# Fitting an antibody to an integron cassette protein

How can a binder grip a surface that mixes greasy side chains, acidic groups and loop backbone? Nonpolar groups favor burial, while polar groups need new partners when they give up water. That is the problem posed by this site on a bacterial putative integron gene cassette protein.

Target sequence: MKNFLLPPGLVRLIAIGVWPSASGAAMTVQQFNPLVAPERVQCFAEDETLICLQPPPFHTIADYVSGGGAGDFWQHFGALNQIVPEQALVIGDFGMGSDSPIILDFAVNQTNPPVLRLRWHSECKRTEWAQGAKDFDDFIEMLGLTDGVA

Starting antibody Fv: VH: QVQLVQSGGEVKKPGASVKVSCKASGYNIKFYGISWVRQAPGQGLEWMGWINANFRFVKYAQKVQGRVSMTIDTHTSTANMELRSLRSDDTAVYYCAKRSEHEPEGLPRPGKDVWGQGTTVTVSS VL: DVVMTQSPLSLPVTLGQPASISCRSSQSLVNKAGNNKLSWFQQRPGQSPRRLIYKGSDRDSGVPDRFSGSGSGTDFTLKISRVEAEDVGVYYCMQTLQLPLTFGGGTKVEIK

Here is the predicted structure of the unmutated complex.
């Protein structure tokens, strides 16, 4: 299994329980996966209003592609030529499934990766990997996922 | 072809539990969430919750919080919803659904909005 | 929670005539990209729901063009330009802006 140097901000949010880590006793969505207001999601991705954060362990796009399935989604809509799938670590999606993943793109920067997401262009019926945040700290600021002290 | 096939109908007494299964074919259930929606006789649709196996994310409707468990078994491609401490007002048809908000037209699909055929659960004394 | 209110509850129509169903949300469903986070579903008697419209106005695959969605923000309309016998059923709006997902109460369309 490939080991990535996770952004320090991500490690901290996991440790303080803001980032989901594992199912505990009966919890609300706010405690299990943080409630992110739609306007905050739209700061990161103007066309989205729902977000789900991936609890560890994290997997790459290459892991999802090898996981297979009928429909050939990754071959048709994964835009795999725009990323290095083995270096694209999935940290969430826009709520309803893996067809809109959010990644840390370690191919660009091994220690401070930008945050990309798969964007659907309905007029063209195509997808592309678009940068939503310049790094992880920018991402959590857009979502309002600071350490809760502020 | 994407399909969701649900388990057969059940008759239960108050206080019992029921488990409704939903077998997915035509896509990898690991990568798409399953919503559960129910419909009491003569009533409208009521969202019960949602599960995404890959993210271990669940959200339950407030009305059933504490009595419901939703799971996905990726090896059998099956989503399960268990409702415990059944009451007569839990009598309903229960649906599983795979949801998408992206353009489904004319392209290979895991992205389509697909519903199971429904499972009737009757709670009577 | 986002409350969805439909009207009318029952809508008898004559074959070949138009039908119009209204849906109102307790808060705006439009995002910064201008997309309305609202879907319309049809449930024919004895069948599972079927999505007709998503994003307020986009027809799902295989949905006849006599179905159209319009509106923005908090007020939405589903129109059937010429009702056919197969259009009998209950129609629901549903918001997809935020969890929990919530449905309107339904509008029963029947042939008079």

Binder residues carry HC (heavy chain) or LC (light chain); all others are the target's. Numbering is sequential along each chain rather than following an antibody scheme. Every structure and binding effect here comes from computation, not experiment. Each step mutates the current lead, initially the starting Fv, and is compared with it.

## Step 1. HC F55L/E103Q

What follows from replacing a CDR-H2 ring with leucine and neutralizing a CDR-H3 acid?

Result: Predicted binding is sharply reduced, and no reliable complex emerges. In the current lead, HC F55 rests against target Q54, G92 and D93, whereas HC E103 only grazes K125. Losing the flat ring is the likelier cause, though the mutations are not tested separately.

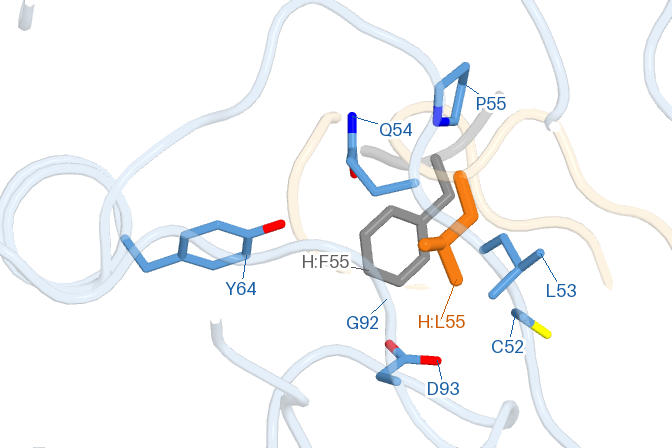
HC F55L near target Q54, G92 and D93, with the old side chain gray, the new one orange and target residues blue. In every panel, a dashed line is a polar contact in that particular model; only those that persist from model to model count as bonds in the text.

## Step 2. LC K32T/L99F

How do a shorter CDR-L1 side chain and an aromatic in CDR-L3 fare?

Result: The pair is predicted to be strongly deleterious, leaving the binding mode uncertain. LC K32 lies along target Q42 and E46 and hydrogen-bonds to Q42 through its backbone; LC L99 hardly reaches L50. Threonine may lack lysine's reach, or phenylalanine may crowd the interface.

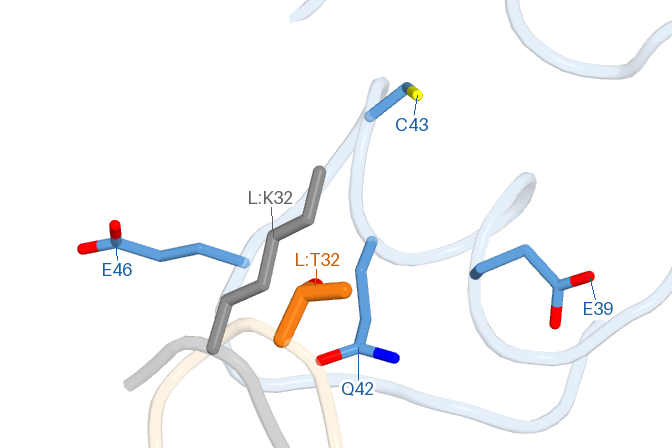
LC K32T, overlaid on the earlier pose, near target Q42 and E46.

## Step 3. HC F31Q/LC K37L

What if a CDR-H1 ring turns polar and a CDR-L1 lysine turns nonpolar?

Result: The modelled interface deteriorates badly, with no dependable placement. HC F31 packs against target Y64, G67 and S98 and forms backbone hydrogen bonds with S98. Glutamine probably fills that space poorly. LC K37 only skirts D47 and T49, but leucine also removes a positive charge beside an acidic loop.

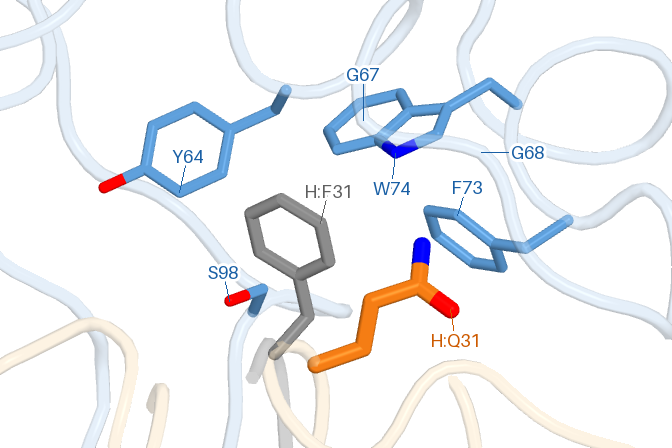
HC F31Q, overlaid on the earlier pose, near target Y64, F73 and S98.

## Step 4. HC G26S/L107F/LC N31Y

What comes of enlarging residues in CDR-H1, CDR-H3 and CDR-L1 together?

Result: Predicted binding is greatly reduced, and the complex cannot be modelled with confidence. HC G26 has no stable contact, HC L107 leans on target F77, and LC N31 fits against Q42 and D47, hydrogen-bonding to the D47 backbone. Either new ring could be too bulky for its site.

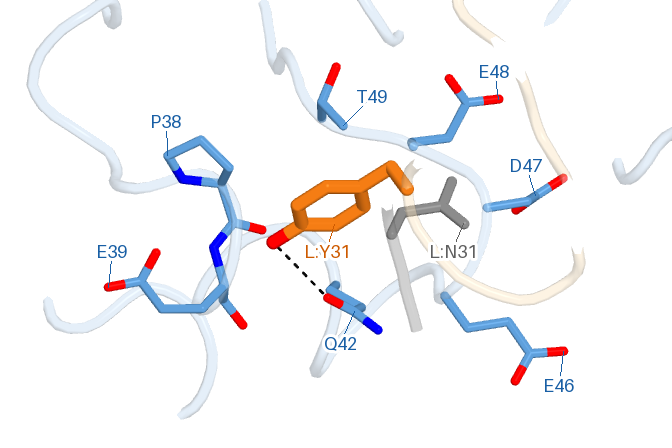
LC N31Y near target Q42, E46 and D47.

## Step 5. HC G33A

What does one added methyl group do in CDR-H1?

Result: The mutation is predicted to be beneficial, and this variant becomes the current lead. Glycine only brushes target M96 and G97, while alanine packs against M96. The methyl probably fills a small gap beside the nonpolar methionine, and may also steady the loop.

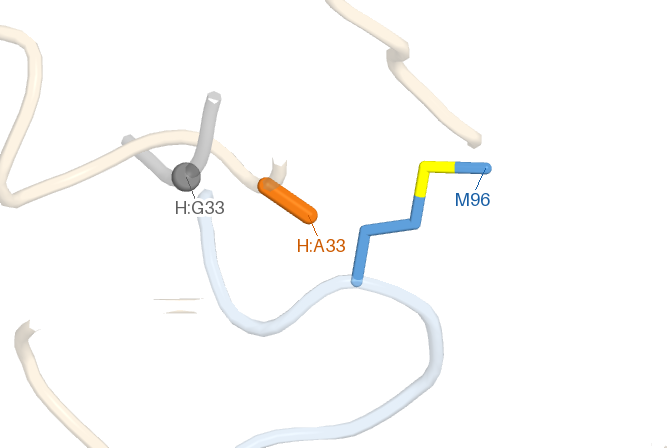
HC G33A beside target M96.

## Step 6. HC N52P

How does proline fare in place of a CDR-H2 asparagine?

Result: The modelled interface deteriorates severely, and no trustworthy pose is found. HC N52 makes only glancing contact with target G97, so lost contacts explain little. Proline restricts the backbone and lacks an amide hydrogen, which may distort the loop carrying HC F55.

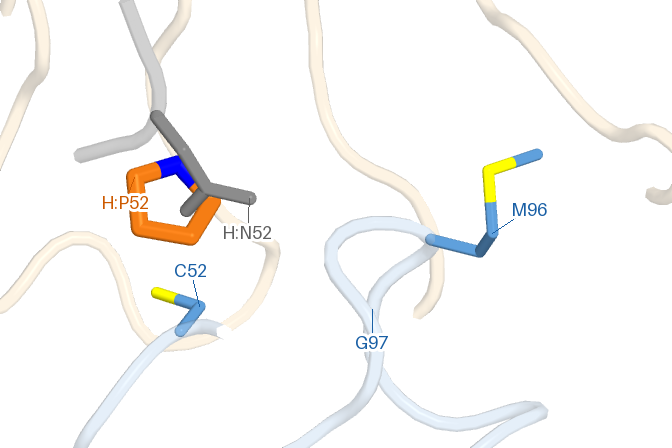
HC N52P near target C52, M96 and G97.

## Step 7. HC F55P

And what about proline farther along CDR-H2?

Result: This is predicted to be highly deleterious, with no settled binding mode. In the current lead, HC F55 spreads across target C52, L53, Q54, P55, G92 and D93, and its backbone hydrogen-bonds to N33. Like leucine in step 1, proline offers no broad aromatic face, and it may also bend the loop.

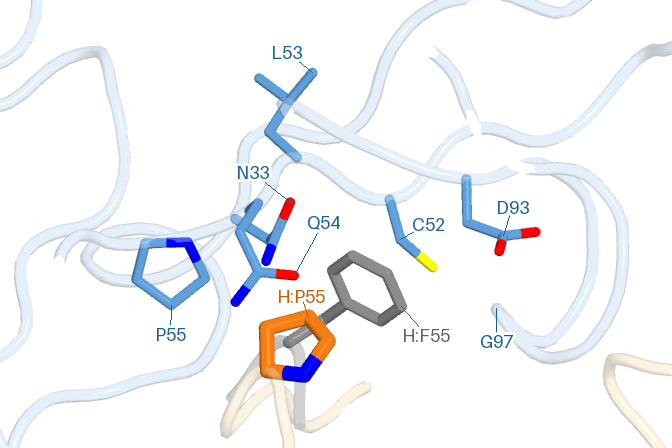
HC F55P, overlaid on the earlier pose, near target C52, Q54 and D93.

## Step 8. HC F57I/E105L/LC A33S

What happens with aliphatic replacements in CDR-H2 and CDR-H3 and a hydroxyl in CDR-L1?

Result: Predicted binding is reduced, and the pose shifts. HC I57 keeps target C52 but loses phenylalanine's contacts with N33 and L35. HC L105 still touches K125 but cannot form glutamate's salt bridge. LC S33 retains D47 while losing both packing and a backbone hydrogen bond with E46. Any of these could contribute.

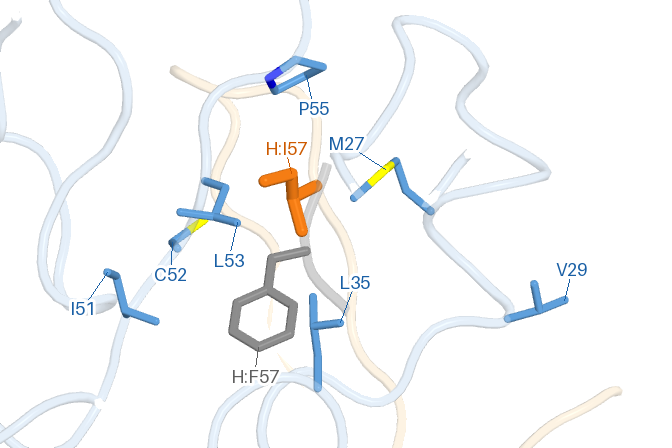
HC F57I near target L35 and C52.

## Step 9. HC H102F/LC L97T

How do a nonpolar ring in CDR-H3 and a small polar residue in CDR-L3 combine?

Result: The modelled interface deteriorates as the binder shifts position. HC F102 still meets target W120 but gives up histidine's hydrogen bond to S100 and contact with D99, suggesting that this spot suits a polar ring. LC T97 keeps the backbone hydrogen bond to T49 but loses leucine's packing there, an equally possible cause.

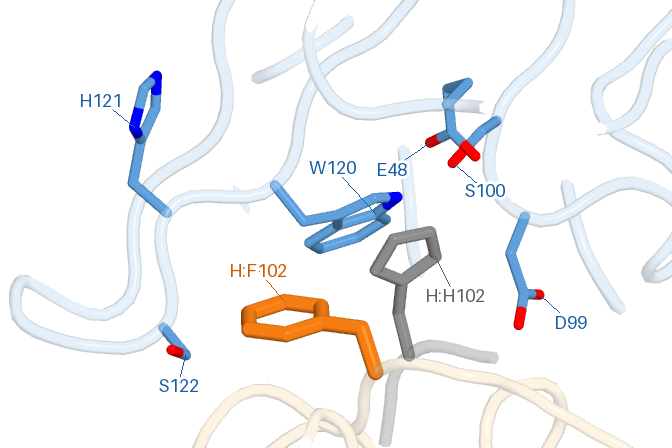
HC H102F near target D99, S100 and W120.

## Step 10. HC F57S/LC L97Y

What if CDR-H2 loses a ring while CDR-L3 gains one?

Result: Predicted binding is improved, and both mutations enter the current lead. HC S57 trades packing on target N33, L35 and C52 for a hydrogen bond to N33. LC Y97 preserves the T49 contacts, reaches P38 and hydrogen-bonds to Q42. Both hydroxyl-bearing residues seem to suit these amide neighbors, although their shares of the gain are unknown.

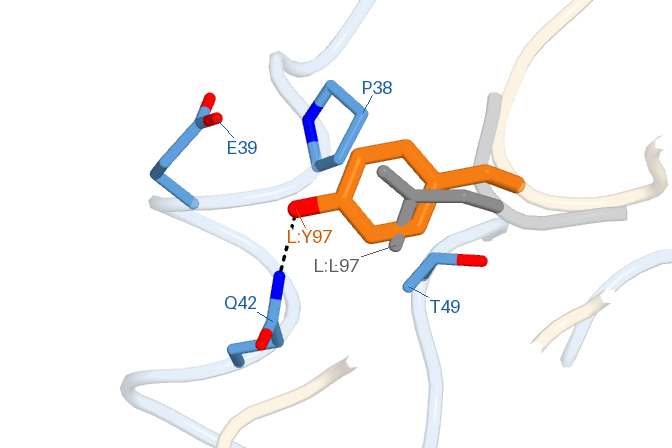
LC L97Y near target P38, Q42 and T49.

## Step 11. LC K37R

Does it matter which base occupies this CDR-L1 position?

Result: The swap is predicted to be neutral, so the current lead stays. Lysine packs on target T49, whereas arginine sits loosely by D47, E48 and T49. Retaining a positive charge near these acids may be enough.

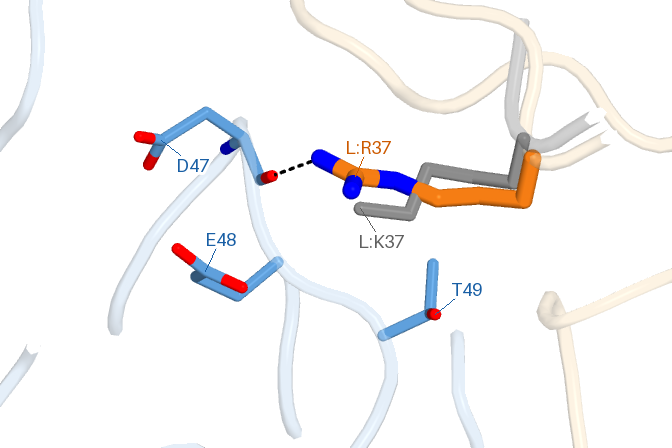
LC K37R near target D47, E48 and T49.

## Step 12. HC F55Y/LC A33P/N35V

What do a CDR-H2 hydroxyl and two nonpolar CDR-L1 replacements bring?

Result: The combination is predicted to be deleterious. HC Y55 keeps most of phenylalanine's contacts but loses target D93. LC P33 still packs on E46 and D47, yet the backbone hydrogen bonds from LC positions 32 and 33 to E46 disappear, plausibly because proline has no amide hydrogen and constrains its neighbor. LC V35 loses asparagine's faint contact with D47. No single cause is isolated.

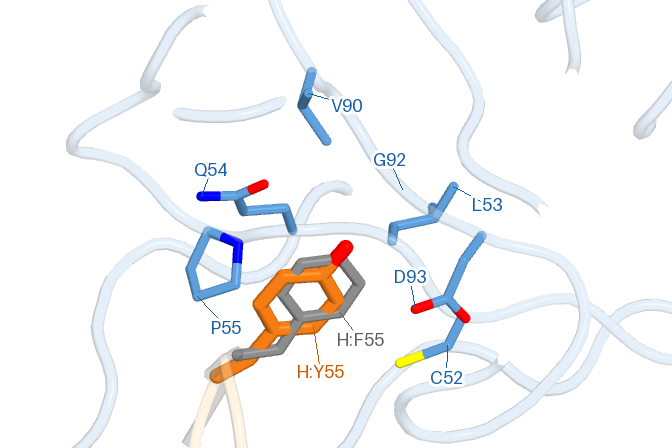
HC F55Y near target Q54, G92 and D93.

## Step 13. HC R99L

What if leucine replaces arginine at the base of CDR-H3?

Result: Predicted binding is essentially unchanged, and the mutation is not kept. Both side chains only graze target M96. Nearby, HC A33 gains a backbone hydrogen bond with M96, and HC W50 moves its contact from C52 to M96, without net benefit. The charge appears dispensable.

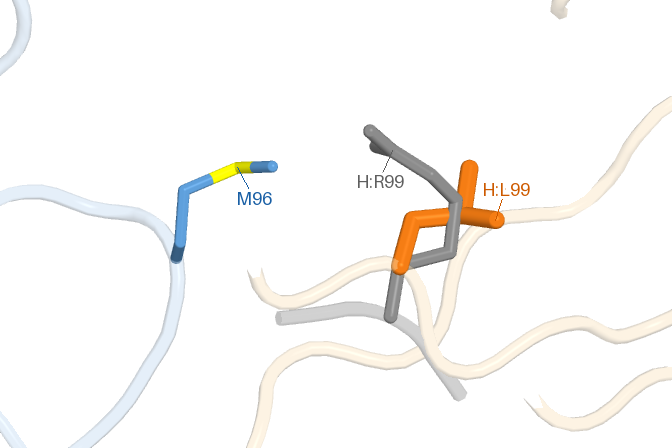
HC R99L beside target M96.

## Step 14. HC E103Y/P110L/LC N31T

How do a tyrosine and a leucine in CDR-H3 fare alongside a CDR-L1 threonine?

Result: The modelled interface improves, giving a new current lead. HC L110 packs on target F73, where proline had no steady contact, while HC Y103 merely brushes K125. LC T31 keeps Q42 and D47 and moves its hydrogen bond from the D47 backbone to that of E46. Elsewhere, HC F31 trades Y64 for F73 and D99, and HC A33 pairs with the M96 backbone. Better burial of F73 is a plausible explanation, but the credit is shared.

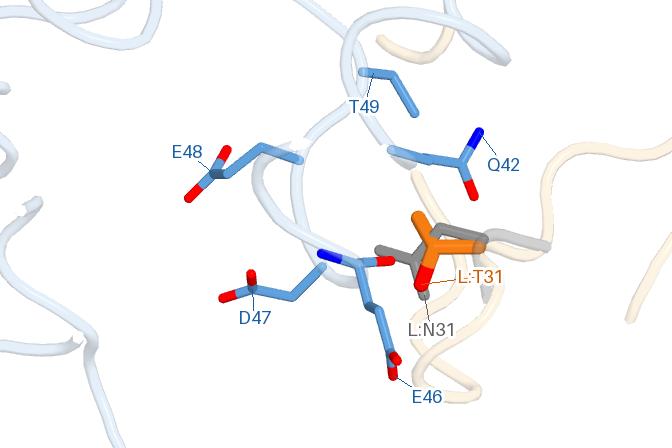
LC N31T near target Q42, E46 and D47.

## Step 15. HC V58T/E105K

What follows from a CDR-H2 hydroxyl and a charge reversal in CDR-H3?

Result: The pair is predicted to be neutral and is left behind. HC T58 loosens valine's contact with target Q30, and HC K105 packs on K125 just as glutamate does. The salt bridge of step 8 is already absent from the current lead, which may explain why the reversal is tolerated.

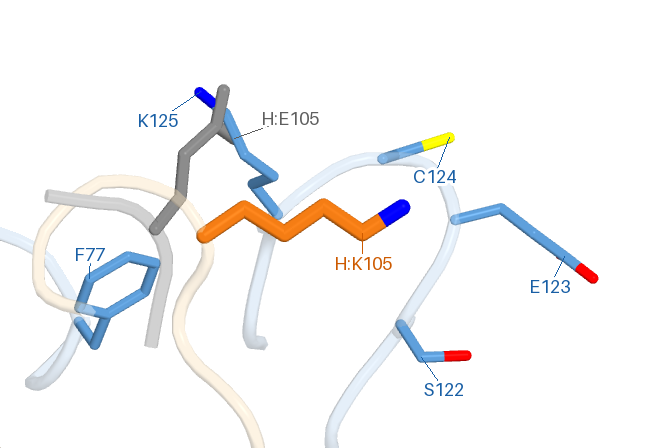
HC E105K near target C124 and K125.

## Step 16. HC R99G

What if this CDR-H3 side chain is removed altogether?

Result: Predicted binding is about the same, and arginine stays. Its packing on target M96 fades to a light touch with glycine, while HC S100 gains a hydrogen bond to D99. Together with step 13, this suggests that the side chain contributes little.

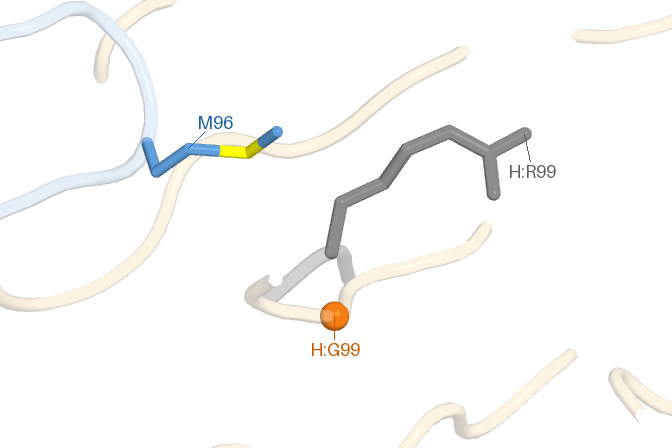
HC R99G beside target M96.

## Step 17. HC Y32M/Y103N/L110F

What comes of replacing tyrosines in CDR-H1 and CDR-H3 while adding a CDR-H3 phenylalanine?

Result: The set is predicted to be neutral and is not adopted. HC M32 loses tyrosine's hydrogen bond and packing with target D99, and HC N103 no longer reaches K125. HC F110 packs on F73 as leucine does, while HC F31 returns from F73 to Y64. The contacts do not explain why the losses cost so little.

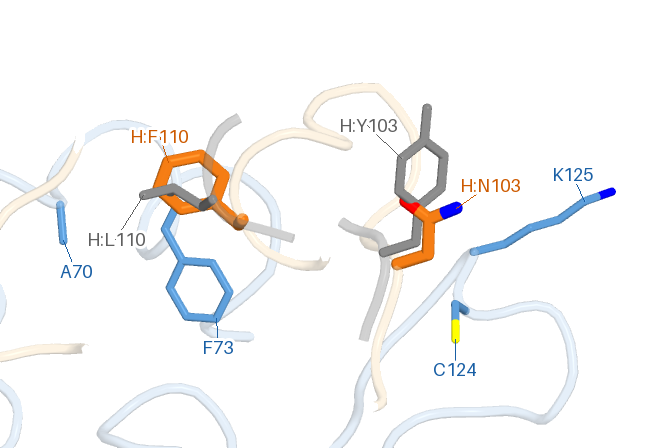
HC L110F/Y103N near target F73 and K125.

## What does this target want from a binder?

The best design is the lead from step 14, carrying HC G33A/F57S/E103Y/P110L and LC N31T/L97Y. Its modelled interface is confident, and predicted binding is much improved over the start.

Final sequence: VH: QVQLVQSGGEVKKPGASVKVSCKASGYNIKFYAISWVRQAPGQGLEWMGWINANFRSVKYAQKVQGRVSMTIDTHTSTANMELRSLRSDDTAVYYCAKRSEHYPEGLPRLGKDVWGQGTTVTVSS VL: DVVMTQSPLSLPVTLGQPASISCRSSQSLVTKAGNNKLSWFQQRPGQSPRRLIYKGSDRDSGVPDRFSGSGSGTDFTLKISRVEAEDVGVYYCMQTYQLPLTFGGGTKVEIK

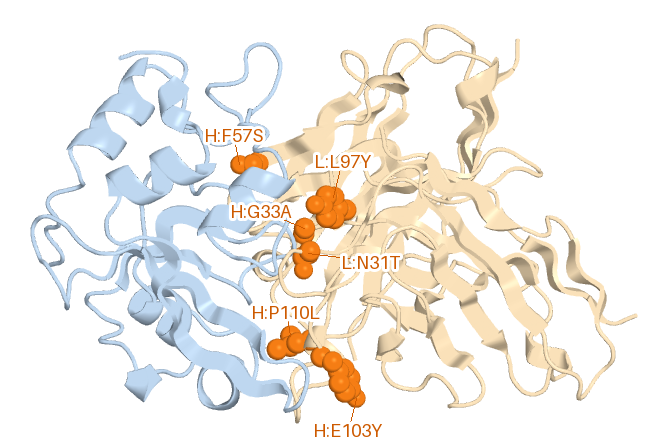
The whole final complex, with the target pale blue, the binder pale orange and side chains that differ from the start as orange spheres.

The predictions favor a heavy chain that covers the target's nonpolar surfaces: phenylalanine at HC 55 over the C52–P55 segment and G92, phenylalanine at HC 31 beside F73 and S98, alanine at HC 33 against M96, and leucine or phenylalanine at HC 110 on F73. HC W50 and L107 add packing on M96 and F77.

At polar spots they favor hydrogen-bonding partners: serine at HC 57 for N33, histidine at HC 102 by D99, and tyrosine at LC 97 for Q42. CDR-L1 does best with a compact polar residue at LC 31, with LC K32 and A33 pairing with the E46 backbone, and with a base at LC 37. Most of these preferences are inferred from combined mutations. HC 99 is permissive, and HC 105 appears to tolerate either charge.

The predictions argue most directly against proline at HC 52 or 55. More tentatively, they disfavor losing the ring at HC 31 or 55, adding bulk at LC 31, or disturbing the backbone hydrogen bonds of CDR-L1.